User: The target is the Streptococcus toxin to DNA-damage-inducible protein J.

Target sequence: MESKIYEIRYSSQVAQTLLEIRDYIFEISKSENIADKNIEKIIKGIEVLKLFPEAGFNADKKFGKKIDEKRSIRGITLKKNYIALYDIDDKNFVVNIRYLLATKSDYMKLFK

Starting nanobody, numbered sequentially along the chain: QVQLVETGGGLVQPGGSLRLSCTASGFTFSSYDMNWVRQAPGKGLEWLSGIDHDGDVTYYADSVKGRFTISRDNAKNTLYLQMNSLQPDDTAVYFCARLDLSSIRPRKQYWGQGTQVTVSS

Here is the predicted structure of the unmutated complex.
């Protein structure tokens, strides 16, 4: 049984958010190992999209609003209270991670 | 060689429960993340759940969240899926998988032969 493997690409905003989360966890724990492990768990939750890009939910539908004018946005809920929002480029076999949001934040205002 | 063997499938009535087991051999089970995937008749593969190597973090597809619980016993080299509130559209072959999705070492996928779950009155 063979499946297409998608490349995961992170926006610069998401890459920066991951670094900020890592730094915050380091400040609390004073342990590089604990900070790195927490980031790995977030990334592992995203990596399922390499094989199953449609594992997440339809975010436009769930939030009742079109998040991007030209692309359907999907979401996947991650341990540690985050949602990754992404699109799928089936032509190039790429999953673009567009946003990484805390579930407790007022993230709807970020979609101006 | 890597072996994954699923058990615990069967016929169950709607609303019922089943617990699937997957026994692993041929690798250090406690070093790898594990996953459950299903394939319904005439459909493609659907990822359901994943668990990290030490069992600390679990992940669920939205379609099964709240009904299914993944767990593992590293001392017994066994992965579990507790399935509650089963409905006819949960009818599928259920696979245990080691997907090895690390960005450094992609593309090694190991699958069991699957176990049939049938939900019908």
């Amino acid at each position: 049984m063979e499946s297409k493997i998608y490349e995961i690409r992170y926006s610069s905003q998401v890459a920066q958010t991951l670094l900020e989360i890592r730094d915050y966890i380091f400040e609390i724990s004073k342990s590089e190992n604990i900070a790195d492990k927490n980031i790995e768990k977030i990334i592992k939750g995203i990596e399922v999209l390499k094989l199953f890009p449609e594992a997440g939910f339809n975010a436009d539908k769930k939030f009742g609003k079109k998040i991007d004018e030209k692309r359907s946005i999907r979401g996947i809920t991650l341990k540690k209270n985050y949602i990754a929002l992404y699109d799928i480029d089936d032509k190039n076999f790429v999953v673009n991670i567009r946003y990484l949001l805390a579930t407790k934040s007022d993230y709807m205002k970020l979609f101006k | 060689q890597v072996q994954l063997v699923e058990t615990g499938g069967g016929l169950v009535q709607p609303g019922g429960s089943l617990r699937l087991s997957c026994t692993a051999s041929g690798f250090t089970f406690s070093s790898y993340d594990m996953n459950w995937v299903r394939q319904a008749p005439g459909k493609g593969l659907e990822w359901l759940s994943g668990i990290d190597h030490d069992g600390d973090v679990t992940y669920y597809a939205d379609s099964v969240k709240g009904r299914f619980t993944i767990s593992r016993d590293n001392a017994k080299n066994t992965l579990y899926l507790q399935m509650n509130s089963l409905q006819p559209d949960d009818t599928a072959v259920y696979f245990c998988a080691r997907l090895d999705l690390s960005s450094i070492r992609p593309r090694k996928q190991y699958w069991g032969q699957g176990t049939q779950v049938t939900v019908s009155s």

Model: Every structure and outcome here reflects how a prediction model sees the interface, and none is a laboratory measurement.

User: What does mutating the binder's Y to D at position 59, in CDR2, do?

Model: It is predicted to be harmful. Y59 hydrogen bonds to the backbone of target K41 and rests against K44 and G45, while the mutant cannot be placed reliably. Aspartate might seem suited to nearby lysines, but it probably lacks the ring's reach and surface. The starting design remains the reference.

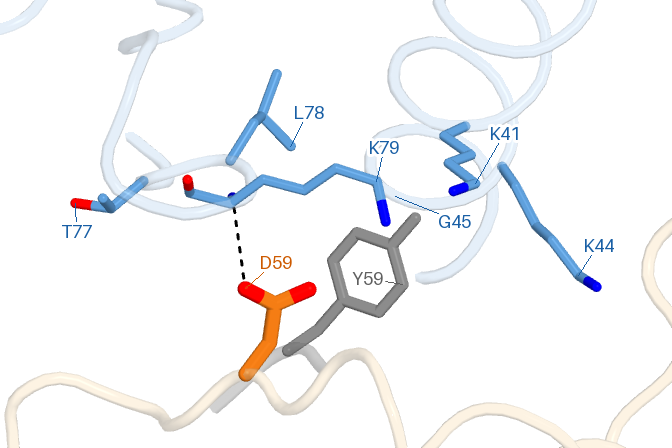
Y to D at position 59, with the old side chain gray, the new one orange, and target residues including K41, K44 and G45 blue. These views use one predicted model apiece and draw its polar contacts as dashes; only those that persist from model to model count as bonds in the text.

User: What about Y to V at position 59, with L to I at position 99 in CDR3?

Model: This pair is also predicted to be harmful. In the reference, L99 touches target L51, and Y59 lies along the helix carrying target K41. No dependable arrangement emerges for the two branched replacements, so the blame cannot be divided.

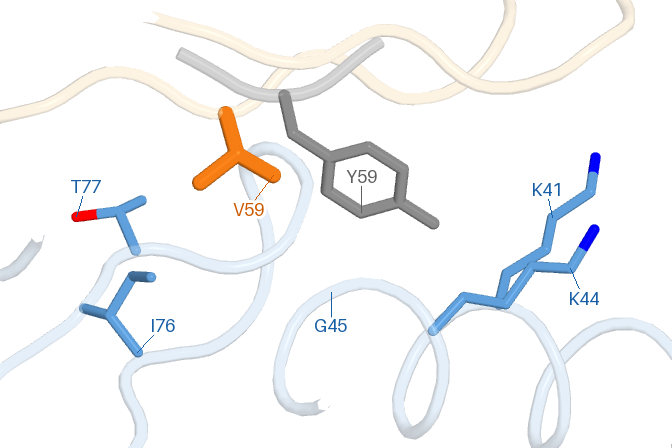
Y to V at position 59, near target K41, K44 and G45.

User: And D to N at position 33 in CDR1, with S to T at position 102 in CDR3?

Model: The prediction is harmful again. D33 forms a salt bridge with target K44, whereas S102 only grazes target E47 and K50. The mutant's placement is uncertain. Losing the negative charge is a plausible cause, though this round does not isolate it.

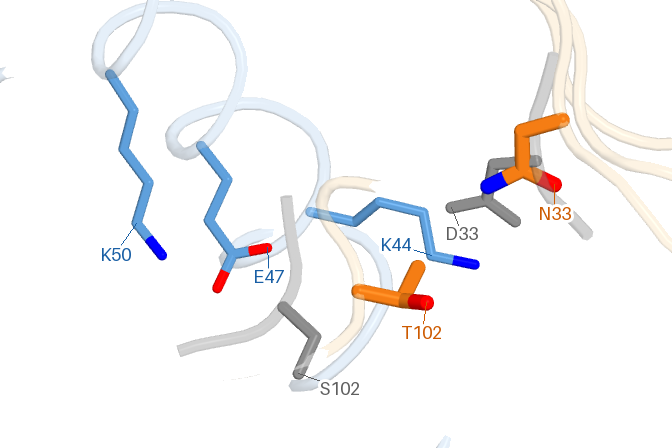
D to N at position 33 and S to T at position 102, with target K44, E47 and K50.

User: How does V to A at position 57, in CDR2, fare?

Model: It is predicted to be very helpful, and this variant becomes the reference. V57 sits against target K41 and K79, while A57 touches only K41. A smaller side chain may let the loop settle more comfortably, but the contacts alone do not explain so large a gain.

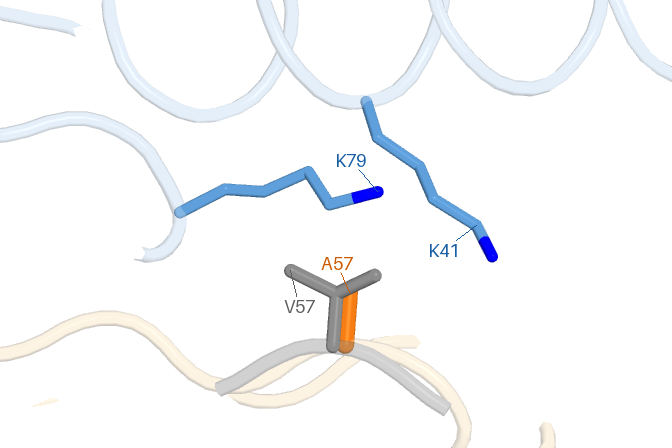
V to A at position 57, beside target K41 and K79.

User: What happens with H to K at position 53 in CDR2 and S to G at position 103 in CDR3?

Model: Together they are predicted to be helpful, and both join A57 in the reference. H53 brushes target K44, and K53 has no lasting partner. S103 has none either, but the backbone of G103 hydrogen bonds to target K50. Glycine's flexibility may permit that bond, although either mutation could supply the gain.

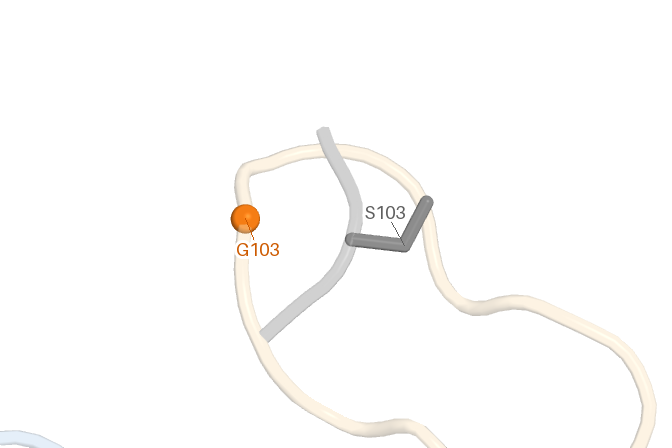
S to G at position 103, with no target residue near enough to draw.

User: Next, L to F at position 99 and P to L at position 106, both in CDR3?

Model: That is predicted to be very harmful. F99 keeps target L51 and adds F52, but L106 gives up proline's contact with target I5. Binder L101 also loses target V48, and G103 loses its bond to target K50. A bulkier ring or the loss of proline's stiffness may distort the loop.

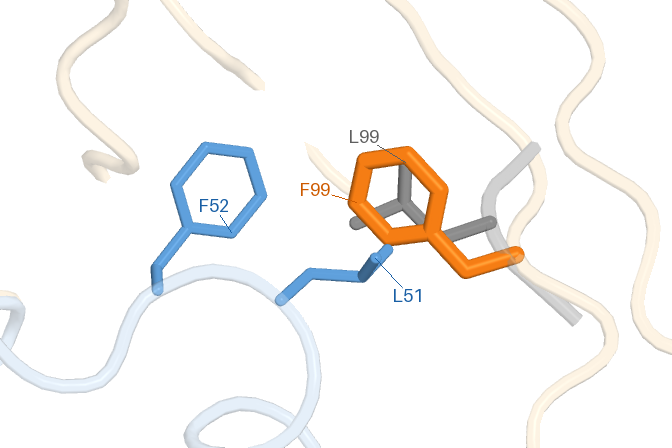
L to F at position 99, with target L51 and F52.

User: What about L to R at position 101, in CDR3?

Model: This single mutation is predicted to be strongly harmful. L101 nestles against target E47, V48 and L51, and its backbone bonds to K50. R101 retains only the contact with E47. The site appears to need a hydrophobic side chain more than a positive charge near that glutamate.

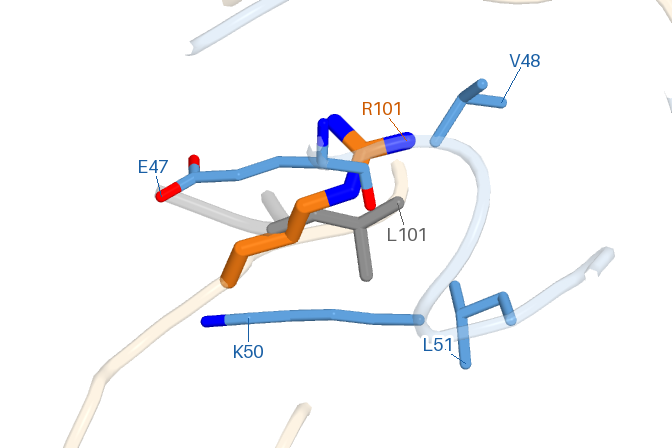
L to R at position 101, among target E47, V48, K50 and L51.

User: And Y to G at position 59?

Model: Glycine there is predicted to be very harmful. The bond to the backbone of target K41 and the packing against G45 disappear, and farther away binder P106 leaves target I5. As with aspartate and valine, the result suggests that tyrosine's long aromatic side chain helps seat the binder.

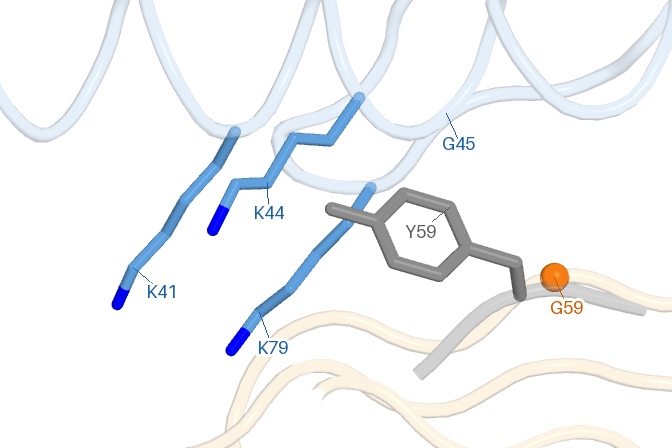
Y to G at position 59, near target K41, K44, G45 and K79.

User: What does D to K at position 33 do?

Model: The charge reversal is predicted to be highly harmful. K33 hydrogen bonds to the backbone of target K44, but the salt bridge is gone, as is the contact between binder P106 and target I5. Made alone, this mutation supports the idea that charge matters opposite K44.

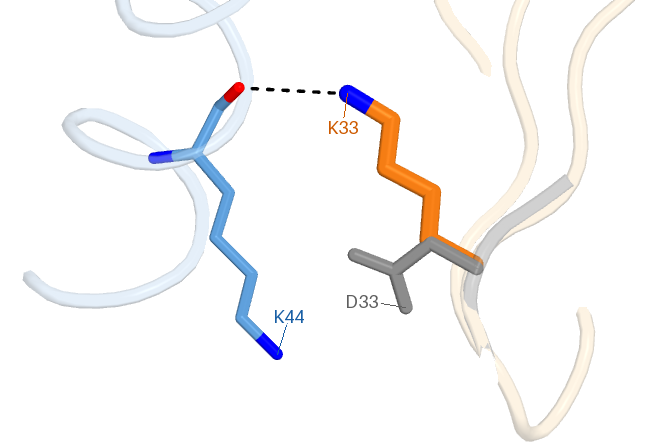
D to K at position 33, beside target K44.

User: How about D to F at position 33, with S to T at position 102?

Model: The combination is predicted to be harmful. F33 still leans on target K44 but cannot form a salt bridge. T102 makes a hydrogen bond to target E47, which serine only skims. That bond seems insufficient to make up for the lost charge pair.

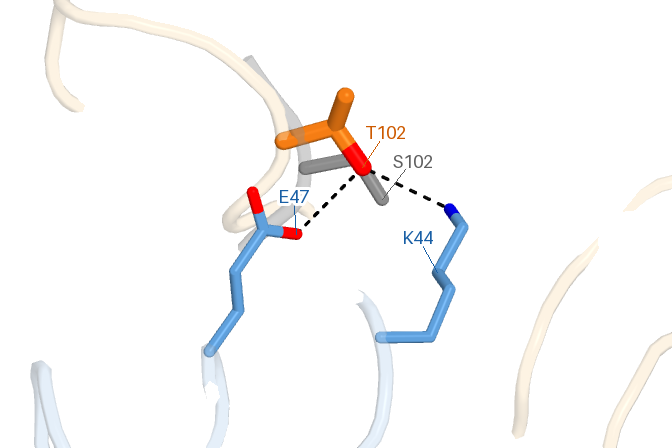
S to T at position 102, with target K44 and E47.

User: And D to M at position 33, with L to D at position 101?

Model: These are predicted to be very harmful, leaving no trustworthy arrangement of the complex. Methionine cannot keep the salt bridge to target K44, and aspartate puts a charge where leucine meets target E47, V48 and L51. Either could contribute.

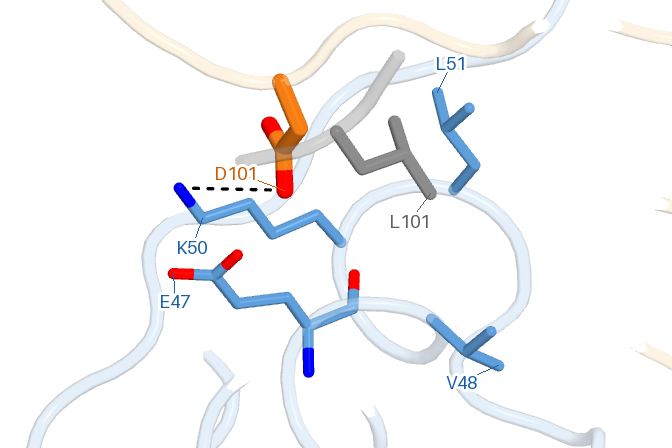
L to D at position 101, among target E47, V48, K50 and L51.

User: What about D to G at position 52 in CDR2, with L to I at position 101?

Model: This round is predicted to be harmful. G52 loses aspartate's salt bridge to target K41, although binder Y59 now rests against that lysine. I101 keeps target V48, L51 and the backbone bond to K50, but loses E47. Since isoleucine preserves most contacts, the missing bridge is a reasonable but unproven suspect.

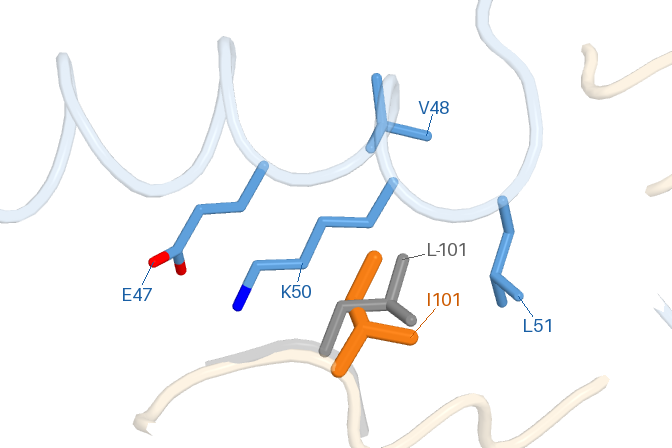
L to I at position 101, with target E47, V48, K50 and L51.

User: What follows from L to D at position 101 and Q to E at position 109, in CDR3?

Model: A strongly harmful effect is predicted. L101 and Q109 both touch target L51 in the reference, and the mutant has no reliable placement. Every variant with a charge at position 101 fares badly, which points toward D101 without settling the effect of E109.

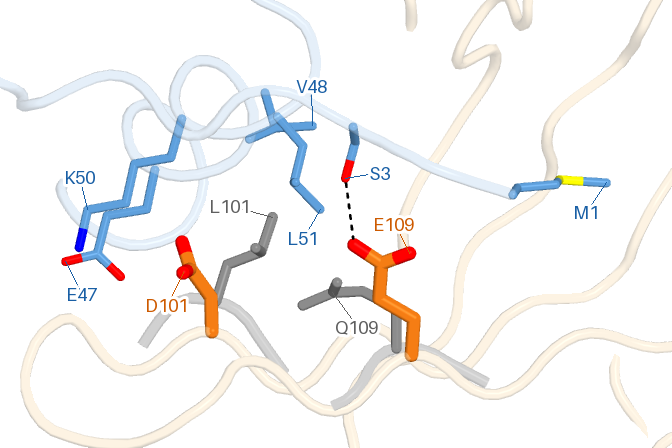
L to D at position 101 and Q to E at position 109, near target S3, E47, V48 and L51.

User: And A to D at position 57, with Y to H at position 59?

Model: The pair is predicted to be very harmful. D57 stays against target K41 and gains a salt bridge to K79. However, H59 loses tyrosine's backbone bond to target K41 and only skims G45 and K79, while binder D56 loses its bridge to K41. One new charge pair apparently cannot offset the disruption around that lysine.

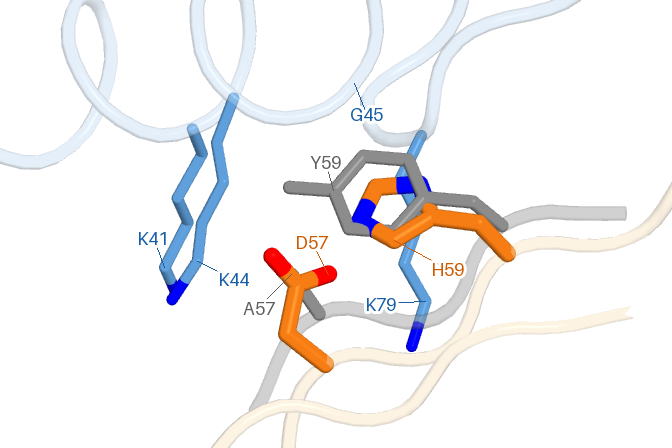
A to D at position 57 and Y to H at position 59, with target K41, G45 and K79.

User: How do D to S at position 33 and P to R at position 106 fare?

Model: They are predicted to be highly harmful. S33 lets go of target K44, and R106 of target I5. Binder R107 reaches I5 instead, but lies near the like charge of target K50. L101 loses target E47 and V48, and G103 its bond to K50, suggesting a wider shift of CDR3.

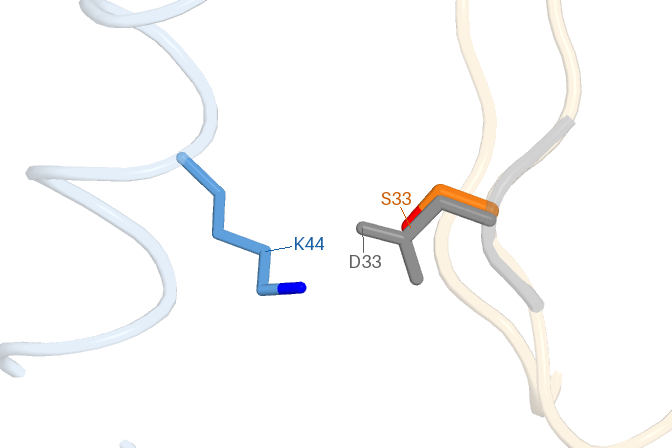
D to S at position 33, beside target K44.

User: What about D to N at position 33, with S to H at position 102?

Model: This too is predicted to be very harmful. H102 gains a hydrogen bond to target E47, but N33 hardly reaches target K44, and binder L101 slips off target V48. Asparagine is about aspartate's size, so the missing charge may matter, as may histidine's bulk.

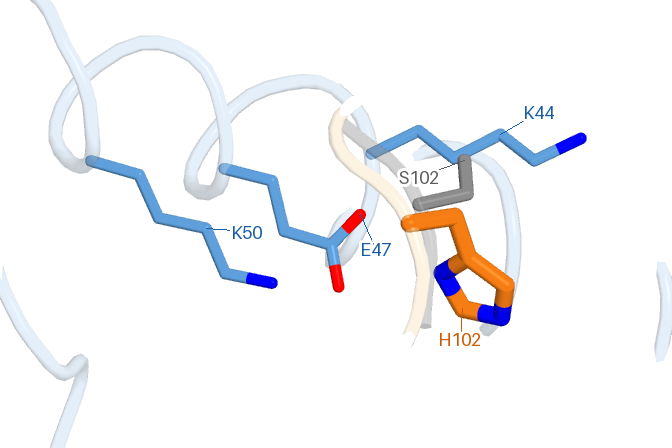
S to H at position 102, with target K44, E47 and K50.

User: And D to W at position 33, with D to Y at position 56 in CDR2?

Model: The two aromatics are predicted to be harmful. W33 lies against target K41 and K44, and binder Y59 gains target L78 and K79, but Y56 finds no stable partner. Both aspartates' salt bridges, to K44 and K41, are lost. Extra packing seems a poor substitute for pairing these charges.

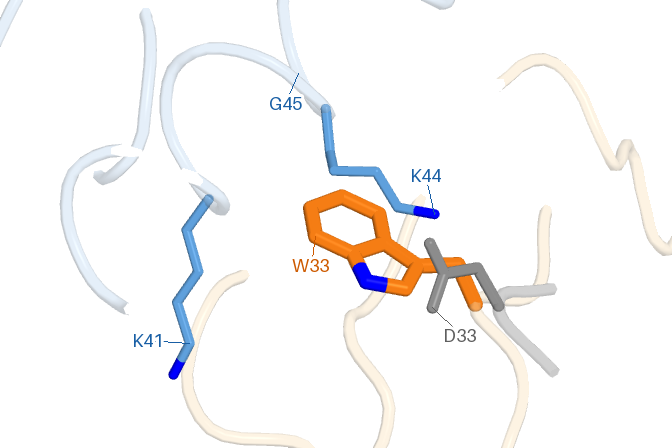
D to W at position 33, near target K41, K44 and G45.

User: What happens with R to V at position 107 and Q to E at position 109, both in CDR3?

Model: They are predicted to be helpful, and both enter the reference. R107 has no consistent contact, whereas V107 packs against target I5 and L51. E109 keeps target L51 and adds a hydrogen bond to S3, and the backbone of binder G103 gains one to target E47. In exchange, L101 loses target V48 and P106 loses target I5. Valine plausibly suits this hydrophobic patch better than arginine, but neither mutation is tested alone.

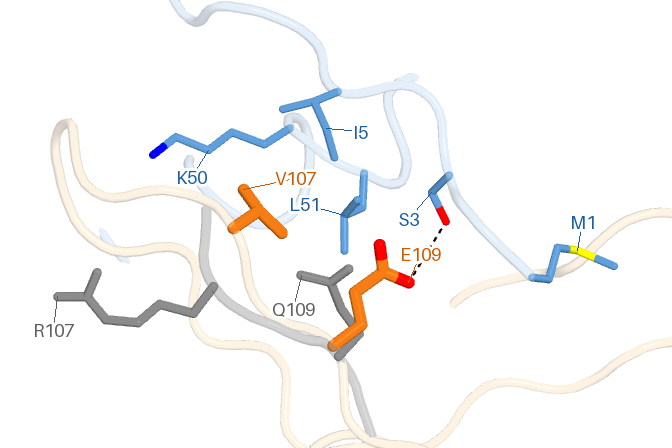
R to V at position 107 and Q to E at position 109, with target S3, I5 and L51.

User: And D to Y at position 52, with S to N at position 102?

Model: This is predicted to be harmless, with about the same standing, so the reference stays. Y52 trades the salt bridge to target K41 for packing against E40 and K41 and a hydrogen bond to E40. N102, like serine, only grazes target E47 and K50. Tyrosine's new contacts may compensate in a way that glycine cannot.

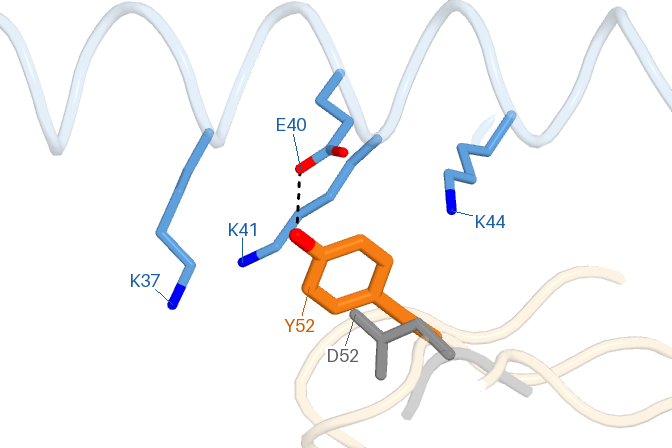
D to Y at position 52, near target K37, E40, K41 and K44.

User: Which design is best overall, and what does this target want from a binder?

Model: The best carries K53, A57, G103, V107 and E109. It is predicted to be far better than the start, with a confidently modelled interface.

Its sequence: QVQLVETGGGLVQPGGSLRLSCTASGFTFSSYDMNWVRQAPGKGLEWLSGIDKDGDATYYADSVKGRFTISRDNAKNTLYLQMNSLQPDDTAVYFCARLDLSGIRPVKEYWGQGTQVTVSS

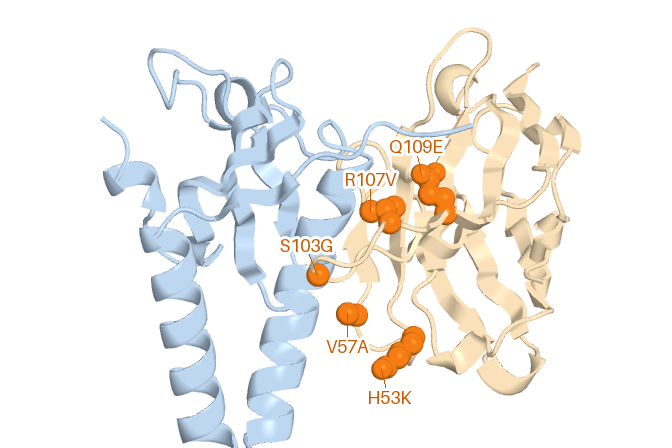
The whole complex, with the target pale blue, the binder pale orange and side chains that differ from the start as orange spheres.

Opposite target K41 and K44, the predictions favor aspartates at binder positions 33, 52 and 56, with the firmest evidence at 33 and room for tyrosine at 52. They also favor tyrosine at 59, reaching the target's backbone, and a small alanine at 57.

Around target L51 and I5, they favor aliphatic side chains in CDR3: L99, L101 and V107. The preferred loop also has P106, along with G103 and E109 for hydrogen bonds, though within CDR3 only position 101 is changed alone. Binder framework residues V37, L45 and W47 cover target M1, V48, F52 and A55, but no round tests them.

The predictions disfavor a charge at 101, smaller replacements for Y59, and giving up the acid at 33. They also caution against judging a mutation by one added contact, since several variants gain one while losing others and come out worse.